# Changing a nanobody against a glutaredoxin-related protein

The target was a glutaredoxin-related protein from Hoylesella shahii, possibly a single domain of it: MTKVFVMATCPDCTQVKQKLAGNPAYELIDIGEHVRNLKQFLTLRDSNEAFNNAKTHGSVGIPCFLFEDGTVKFDLDSLNLDNIPSGSACSLDGKGC

The starting nanobody, numbered sequentially rather than by an antibody scheme: EVQLAESGGGLVEPGGSLRLSCAASGRISYIYFMGWGRQAPGKQRELVATIDSDGETDYVDSVKGRFTISRDNAKNTVYLQMNSLKPEDTAVYYCNALAMDYDHRMSFSWGQGTQVTVSS

Modelled complex:
């Protein structure tokens, strides 16, 4: 299960949350809702070189995708969504498409 | 971007107390969390204490009952009261903050650190 670190007030995270909503392959972790989530994220951020640019510029480093193999990515395009539609749900009545 | 200024570190005997302060400044509209981490020589930095905007706190187990984090929202300042200090508390203590500026950009940063040394 891929962990996805987000925050409700982050504009870039809104699209990610919408596309991944309800997808069991991904666990959404909102770092602004509980200090436990922030602690989990900061432990990763301090120990992973993928965050070097964020650290240099004072950016938070979200949205952040932590894959099961330990790989960290920051953009939605790095996700392999071929097996699972990109957050879209096509209704048979056509409303959701 | 948030700027952080720590103070209050120093040398103290085992069993002693210190109070750290950290002031956040910049174009800050909201602070979600402020907190403290520490890094002993040769070790990874660990989170020690965190306080959110509602005053809820979290501590690492090794400091529970000895350290207390508190916040002065009017000054955007966080404090760490450290009691019953032990030699293993020796580290550089870093303040952190997760904040939003007036342009709705979020930032997270660590301060420059303040040395705490607990020795006889």
């Amino acid at each position: 299960m891929t962990k996805v670190f987000v925050m409700a007030t982050c504009p870039d995270c809104t699209q990610v949350k919408q596309k991944l909503a309800g997808n069991p392959a991904y666990e959404l972790i909102d770092i602004g809702e509980h200090v436990r989530n922030l602690k989990q994220f900061l432990t990763l951020r301090d120990s992973n070189e993928a965050f070097n640019n964020a650290k240099t510029h004072g950016s938070v480093g979200i949205p952040c995708f932590l894959f099961e193999d330990g790989t960290v990515k920051f953009d939605l395009d790095s996700l392999n969504l071929d097996n699972i539609p990109s957050g879209s749900a096509c209704s048979l009545d056509g409303k959701g498409c | 971007e948030v700027q952080l200024a720590e103070s209050g570190g120093g040398l103290v005997e085992p069993g002693g107390s210190l109070r750290l302060s950290c002031a956040a400044s910049g174009r800050i509209s909201y602070i979600y969390f402020m907190g403290w981490g520490r890094q002993a020589p040769g070790k990874q930095r660990e989170l020690v204490a965190t306080i959110d905007s509602d005053g809820e706190t979290d501590y690492v187990d090794s400091v529970k009952g000895r350290f207390t984090i508190s916040r002065d929202n009017a000054k955007n300042t966080v404090y760490l009261q450290m009691n019953s200090l032990k030699p293993e508390d020796t580290a550089v203590y870093y303040c952190n903050a997760l904040a939003m500026d007036y342009d709705h950009r979020m930032s997270f940063s660590w301060g420059q650190g303040t040395q705490v040394t607990v020795s006889s």

Every structure and every effect on binding described here came from computation, not experiment.

## Design 1: S107D

With S107D in CDR3, the nanobody was expected to be a weaker binder than the starting design. The change replaced a small hydroxyl side chain with a negatively charged one. Neither version had a reliable modelled placement on the target, so contacts could not explain the difference.

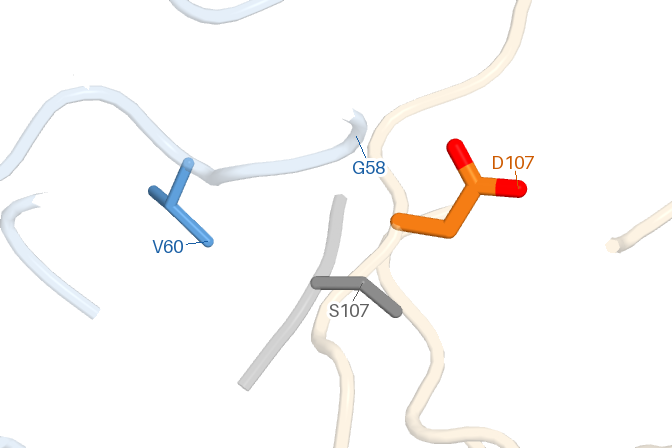
S107D near the target's Gly58 and Val60, with the old side chain gray, the new one orange and target residues blue. Only one of the repeated predictions is pictured each time, with dashes for its possible hydrogen bonds; the discussion ignores those that don't recur across predictions.

## Design 2: L98F

L98F, also in CDR3, gave what was expected to be a weaker binder than the start. Phenylalanine kept the position hydrophobic but added a larger, rigid ring. With the binding mode uncertain for both sequences, no specific clash could be blamed.

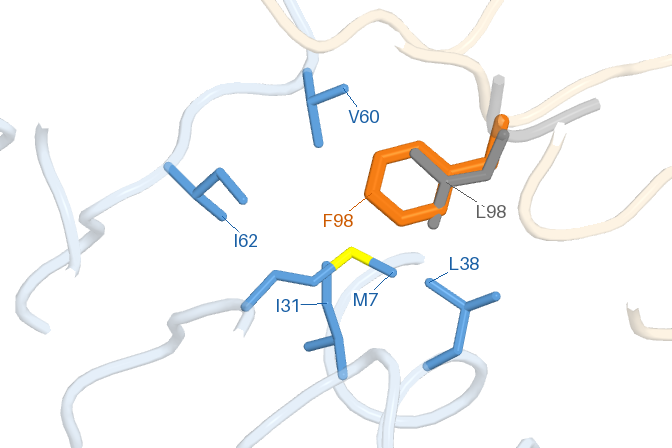
L98F with the target's Met7, Ile31, Leu38, Val60 and Ile62.

## Design 3: D58Q

The CDR2 change D58Q was expected to make a weaker binder. It removed a negative charge and lengthened the side chain, but neither complex was defined well enough to show which mattered. The starting design remained the running best.

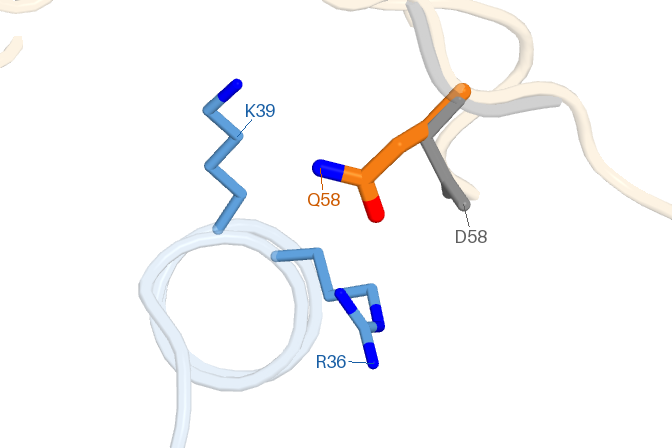
D58Q beside the target's Arg36 and Lys39, with the old binder superimposed on the new pose.

## Design 4: F33N

Changing CDR1 by F33N was expected to yield a weaker binder than the start. A small polar amide offers much less hydrophobic surface than an aromatic ring, although no dependable contacts were available to tie that loss to the target.

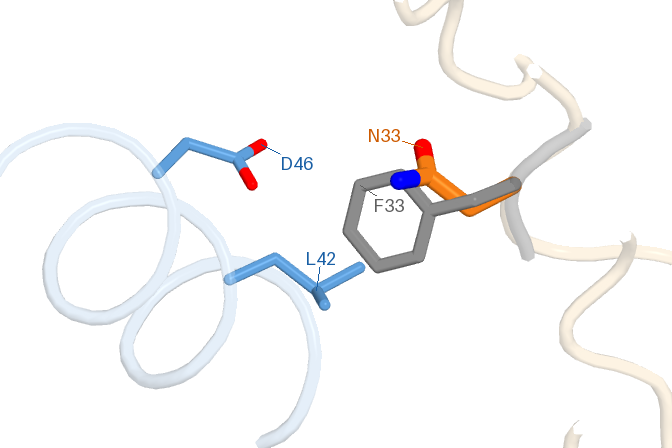
F33N near the target's Leu42 and Asp46, with the old binder overlaid on the new pose.

## Design 5: M100P

The nanobody carrying M100P in CDR3 was expected to be a weaker binder than the running best. Proline restricts the backbone and lacks methionine's long, adaptable side chain. Either could have mattered, but the placement was unresolved before and after.

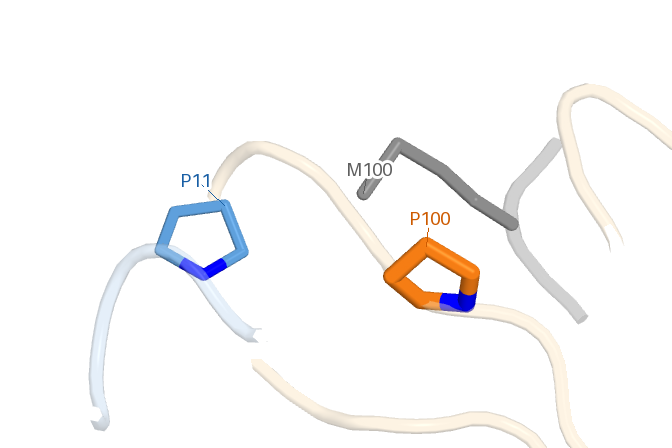
M100P and the target's Pro11, with the old binder superimposed on the new pose.

## Design 6: S107G

S107G was expected to produce a weaker binder than the start. Glycine removes the side chain and gives the backbone more freedom, which may have loosened CDR3. That remained a guess, since neither model offered trustworthy contacts.

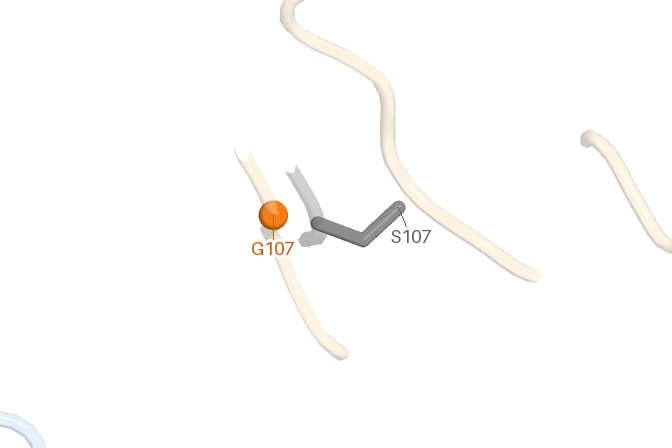
S107G, with the old binder overlaid on the new pose and no target residue near enough to draw.

## Design 7: D52T

After D52T in CDR2, the expectation was a weaker binder, and the starting sequence was kept. Threonine is neutral and branches close to the backbone, whereas aspartate carries a charge. The models were too uncertain to connect either property with the result.

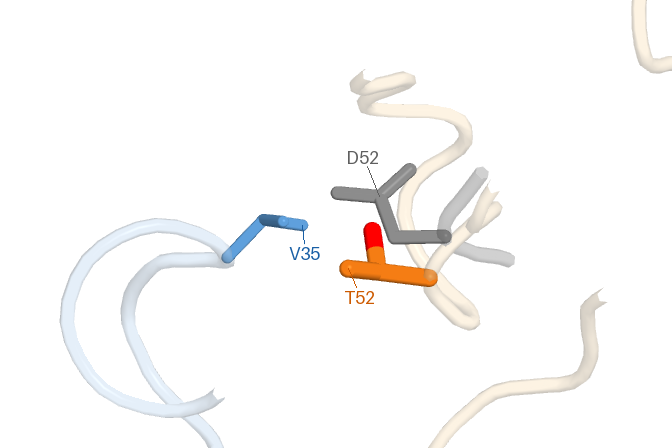
D52T next to the target's Val35.

## Design 8: L98Q

With L98Q, the design was expected to be a weaker binder than the start. Glutamine is roughly leucine's size but polar, so the change mainly made this CDR3 position less hydrophobic. Neither residue could be assigned target partners with confidence.

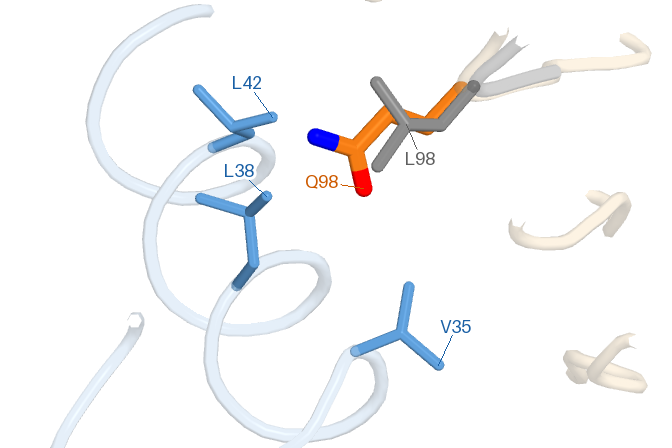
L98Q with the target's Val35, Leu38 and Leu42, the old binder superimposed on the new pose.

## Design 9: F33P

F33P was expected to leave the nanobody a weaker binder. It took away both the aromatic ring and a backbone hydrogen-bond donor at the end of CDR1. Without a credible docking arrangement for either version, the cause stayed open.

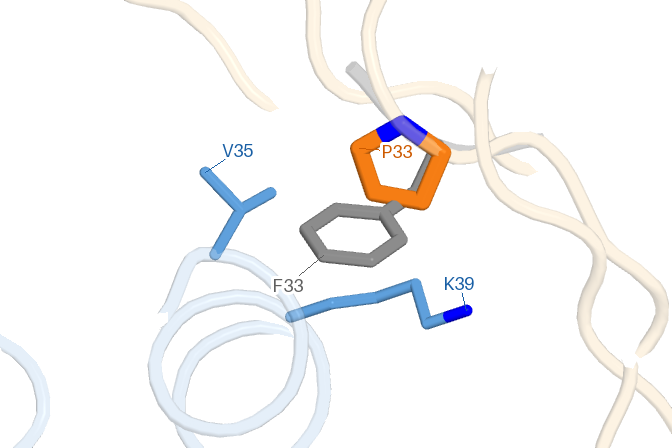
F33P near the target's Val35 and Lys39, with the old binder overlaid on the new pose.

## Design 10: F33Q

The F33Q design was expected to be a weaker binder than the start, which was still the running best. Asparagine, proline and glutamine had now all fallen short of phenylalanine here. That suggested the ring was useful, though the models could not say what it touched.

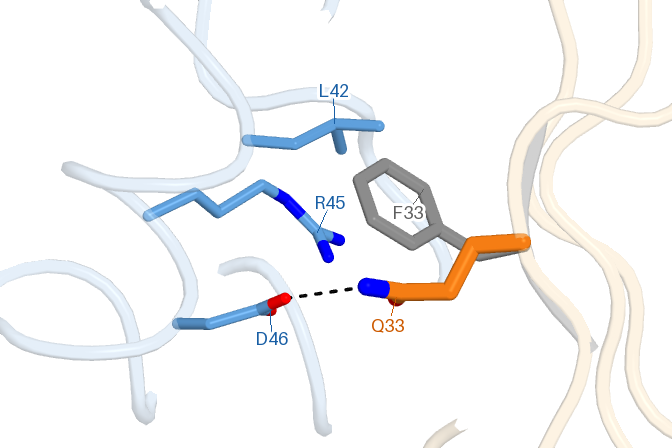
F33Q with the target's Leu42, Arg45 and Asp46, the old binder superimposed on the new pose.

## Design 11: F108L

With F108L in CDR3, the nanobody was expected to be a stronger binder, and it became the running best. The phenylalanine version had no well-defined placement, whereas Leu108 settled against the target's helical Phe41, Leu42 and Arg45, and against Val60 in a loop.

This patch was largely hydrophobic, and even arginine offers a nonpolar stem to pack against. A plausible reading was that leucine's smaller, branched shape fitted where a flat ring did not.

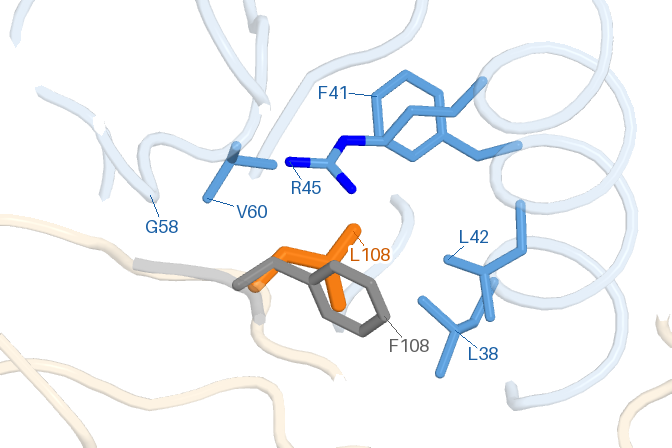
F108L among the target's Leu38, Phe41, Leu42, Arg45 and Val60.

## Design 12: L98F

Added to the Leu108 design, L98F was expected to give a much weaker binder. The nanobody's Leu98 had rested against the target's Met7 and Ile31, both hydrophobic loop residues. With phenylalanine, the complex could no longer be placed reliably. Since both side chains are nonpolar, size or shape was the likely problem.

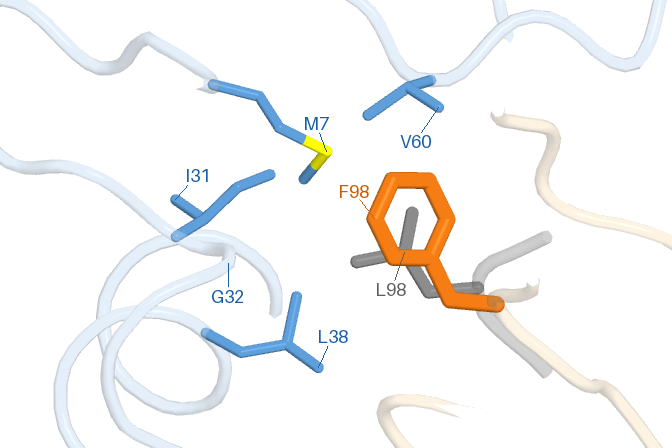
L98F with the target's Met7, Ile31, Gly32, Leu38 and Val60.

## Design 13: L108A

L108A was expected to make a far weaker binder than the running best. Leucine had spanned the target's Phe41, Leu42, Arg45 and Val60, and the alanine version lost the defined binding mode. A methyl group was probably too small to fill that space. With phenylalanine also trailing leucine, the site appeared to prefer an intermediate size.

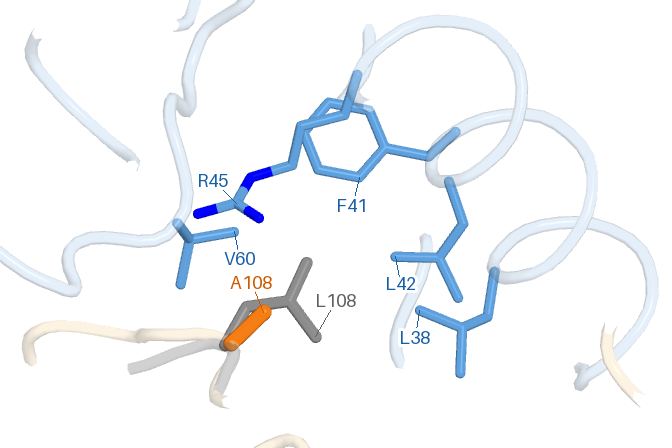
L108A beside the target's Phe41, Leu42, Arg45 and Val60, with the variant overlaid on the earlier design's pose.

## Design 14: L98Q

On the Leu108 background, L98Q led to what was expected to be a much weaker binder. Leucine's packing against the target's Met7 and Ile31 gave way to an uncertain complex. Burying an amide between nonpolar groups costs it its hydrogen bonds to water. Together with L98F, this suggested that position 98 needed both hydrophobicity and the right shape.

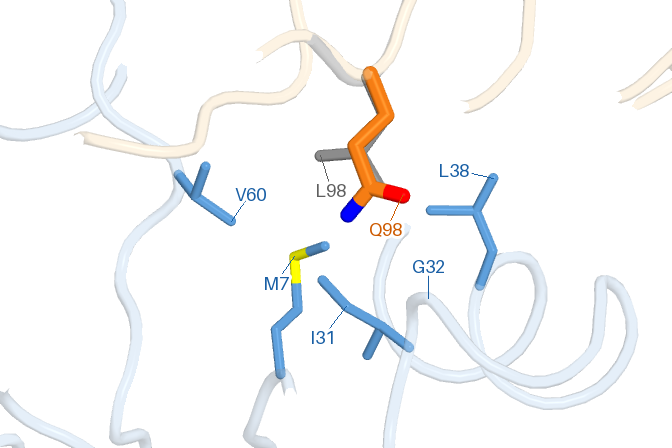
L98Q near the target's Met7, Ile31 and Leu38, with the variant superimposed on the earlier design's pose.

## Design 15: F33Q

Combining F33Q with Leu108 was expected to produce a far weaker binder than the running best. The nanobody's Phe33 had lain across the target's Gly32, His34, Val35 and Leu38, where a loop meets a helix. The glutamine version had no convincing placement.

A broad nonpolar ring could plausibly cover both the exposed backbone at glycine and the neighboring aliphatic side chains. None of the replacements tried at position 33 offered such a surface.

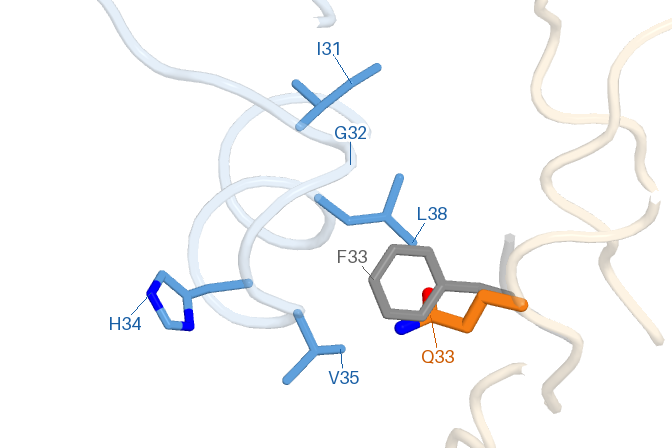
F33Q with the target's Gly32, His34, Val35 and Leu38, the variant overlaid on the earlier design's pose.

## Design 16: M106P

The CDR3 change M106P was expected to give a stronger binder, and it joined Leu108 in the running best. Met106 had touched the target's Met7. Proline kept that contact and also reached Val60, while the nanobody's Met100 gained packing against the target's Thr9.

The new contact at an unchanged residue suggested that the loop had adjusted. Proline may have held CDR3 in a suitable shape while supplying a compact nonpolar surface of its own.

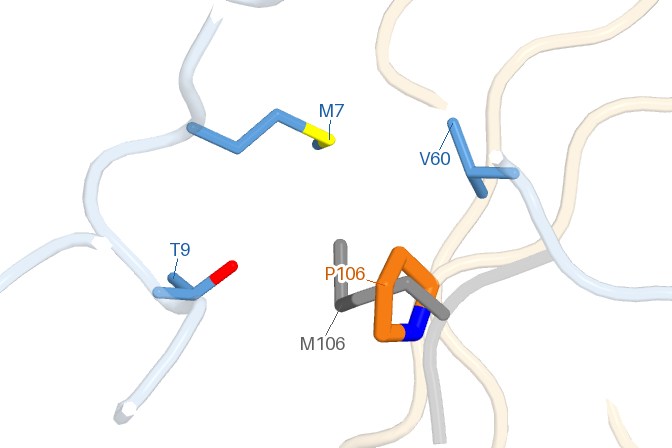
M106P with the target's Met7, Thr9 and Val60.

## Design 17: P106L

With P106L, the design was expected to be a weaker binder, so proline stayed. Leucine retained the contact with the target's Met7 and reached Cys10 and Cys97, but lost Val60. Both methionine and leucine lacked proline's backbone constraint and its contact with Val60, so either feature could have explained the preference. Touching more residues was not enough.

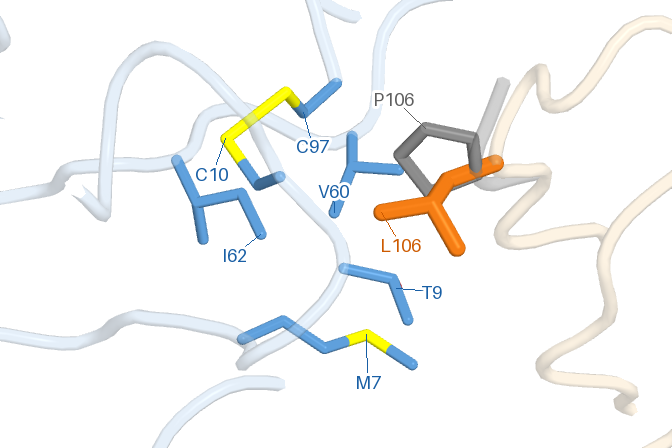
P106L among the target's Met7, Cys10, Val60 and Cys97.

## Design 18: Y32R

Y32R in CDR1 was expected to make the nanobody a stronger binder, and it was carried forward with Pro106 and Leu108. Tyr32 had packed against the target's Met7 and hydrogen-bonded to Thr9. Arginine gave up those interactions, instead lying against the target's Gly32 and hydrogen-bonding to the backbone of Gly32 and Glu33.

Arginine's long side chain ends in several hydrogen-bond donors, which probably suited the exposed carbonyls of this loop. Although Glu33 is acidic, the modelled interaction was with its backbone and was not a salt bridge.

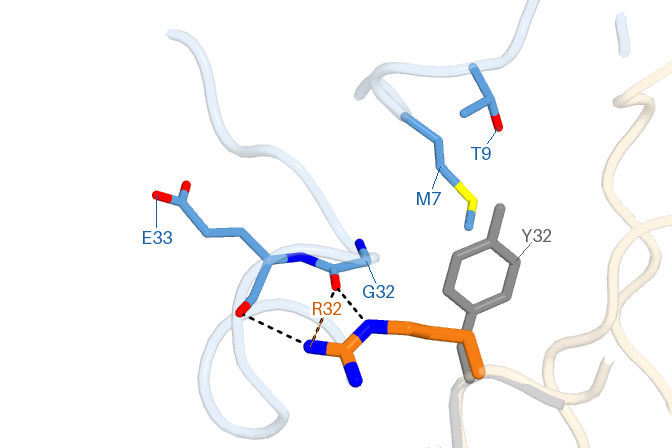
Y32R with the target's Met7, Thr9, Gly32 and Glu33.

## Design 19: S107N

With S107N, the nanobody was expected to be about as strong a binder as the running best, and the change was not kept. Ser107 only grazed the target's Val60, and asparagine made similarly marginal contact with Gly58 and Val60. Swapping one neutral polar side chain for another at the edge of the interface apparently mattered little.

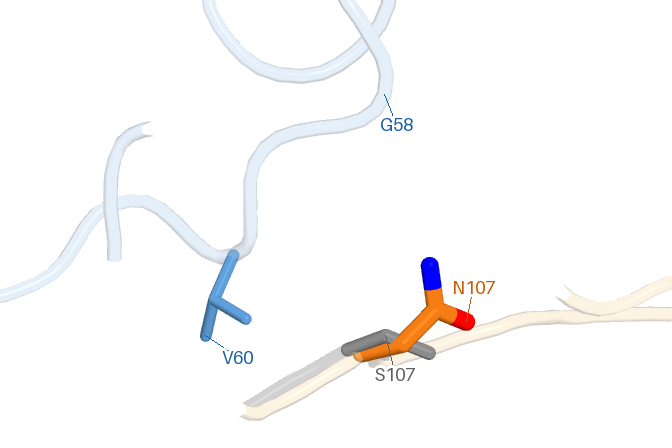
S107N beside the target's Gly58 and Val60.

## The overall best and what the target preferred

The overall best was design 18, which combined Y32R, M106P and F108L: EVQLAESGGGLVEPGGSLRLSCAASGRISYIRFMGWGRQAPGKQRELVATIDSDGETDYVDSVKGRFTISRDNAKNTVYLQMNSLKPEDTAVYYCNALAMDYDHRPSLSWGQGTQVTVSS

It was expected to be a much stronger binder than the start, although its modelled interface carried only moderate confidence.

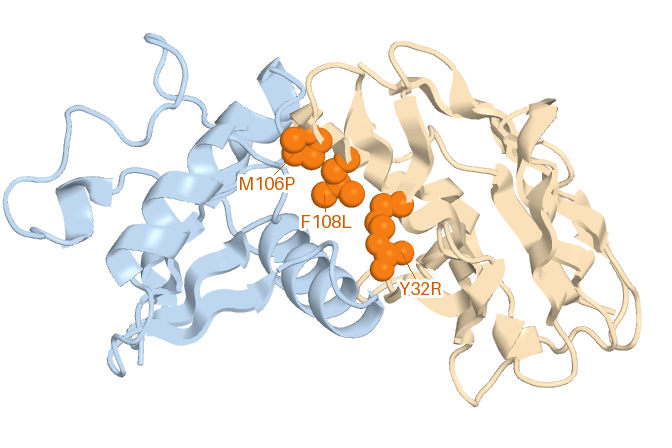
The whole final complex, with the target pale blue, the nanobody pale orange and the side chains that differ from the start as orange spheres.

The predictions favored a hydrophobic center with closely fitted side chains. Leucine suited binder position 108, against the target's Phe41, Leu42, Arg45 and Val60, and position 98, against Met7 and Ile31. Position 33 favored an aromatic ring over the target's Gly32, His34, Val35 and Leu38. Proline was preferred at 106, where in the final model it met the target's Cys10, Val60 and Cys97. Nearby, the binder's Met100 covered Met7 and Thr9.

Around that center, the predictions favored polar groups with matching partners. The binder's Arg32 bonded to the backbone of the target's Gly32 and Glu33, and its Asp58 touched Val35 and formed a salt bridge with Lys39.

Several positions that were never varied also contributed in the model. In the framework, Arg45 paired with the target's Asp46, Gln44 bonded to the backbone of Thr43, Leu47 lay against Leu38, Lys39 and Leu42, and Trp110 also met Leu42. Thr50 in CDR2 touched the target's Val35.

The predictions most clearly disfavored phenylalanine or glutamine at binder position 98, shrinking Leu108 to alanine, and losing the ring at 33. They also ran against leucine in place of Pro106. D52T, D58Q, M100P, S107D and S107G were unfavorable too, but were tried only while the binding mode was uncertain, so they offered less guidance about this surface.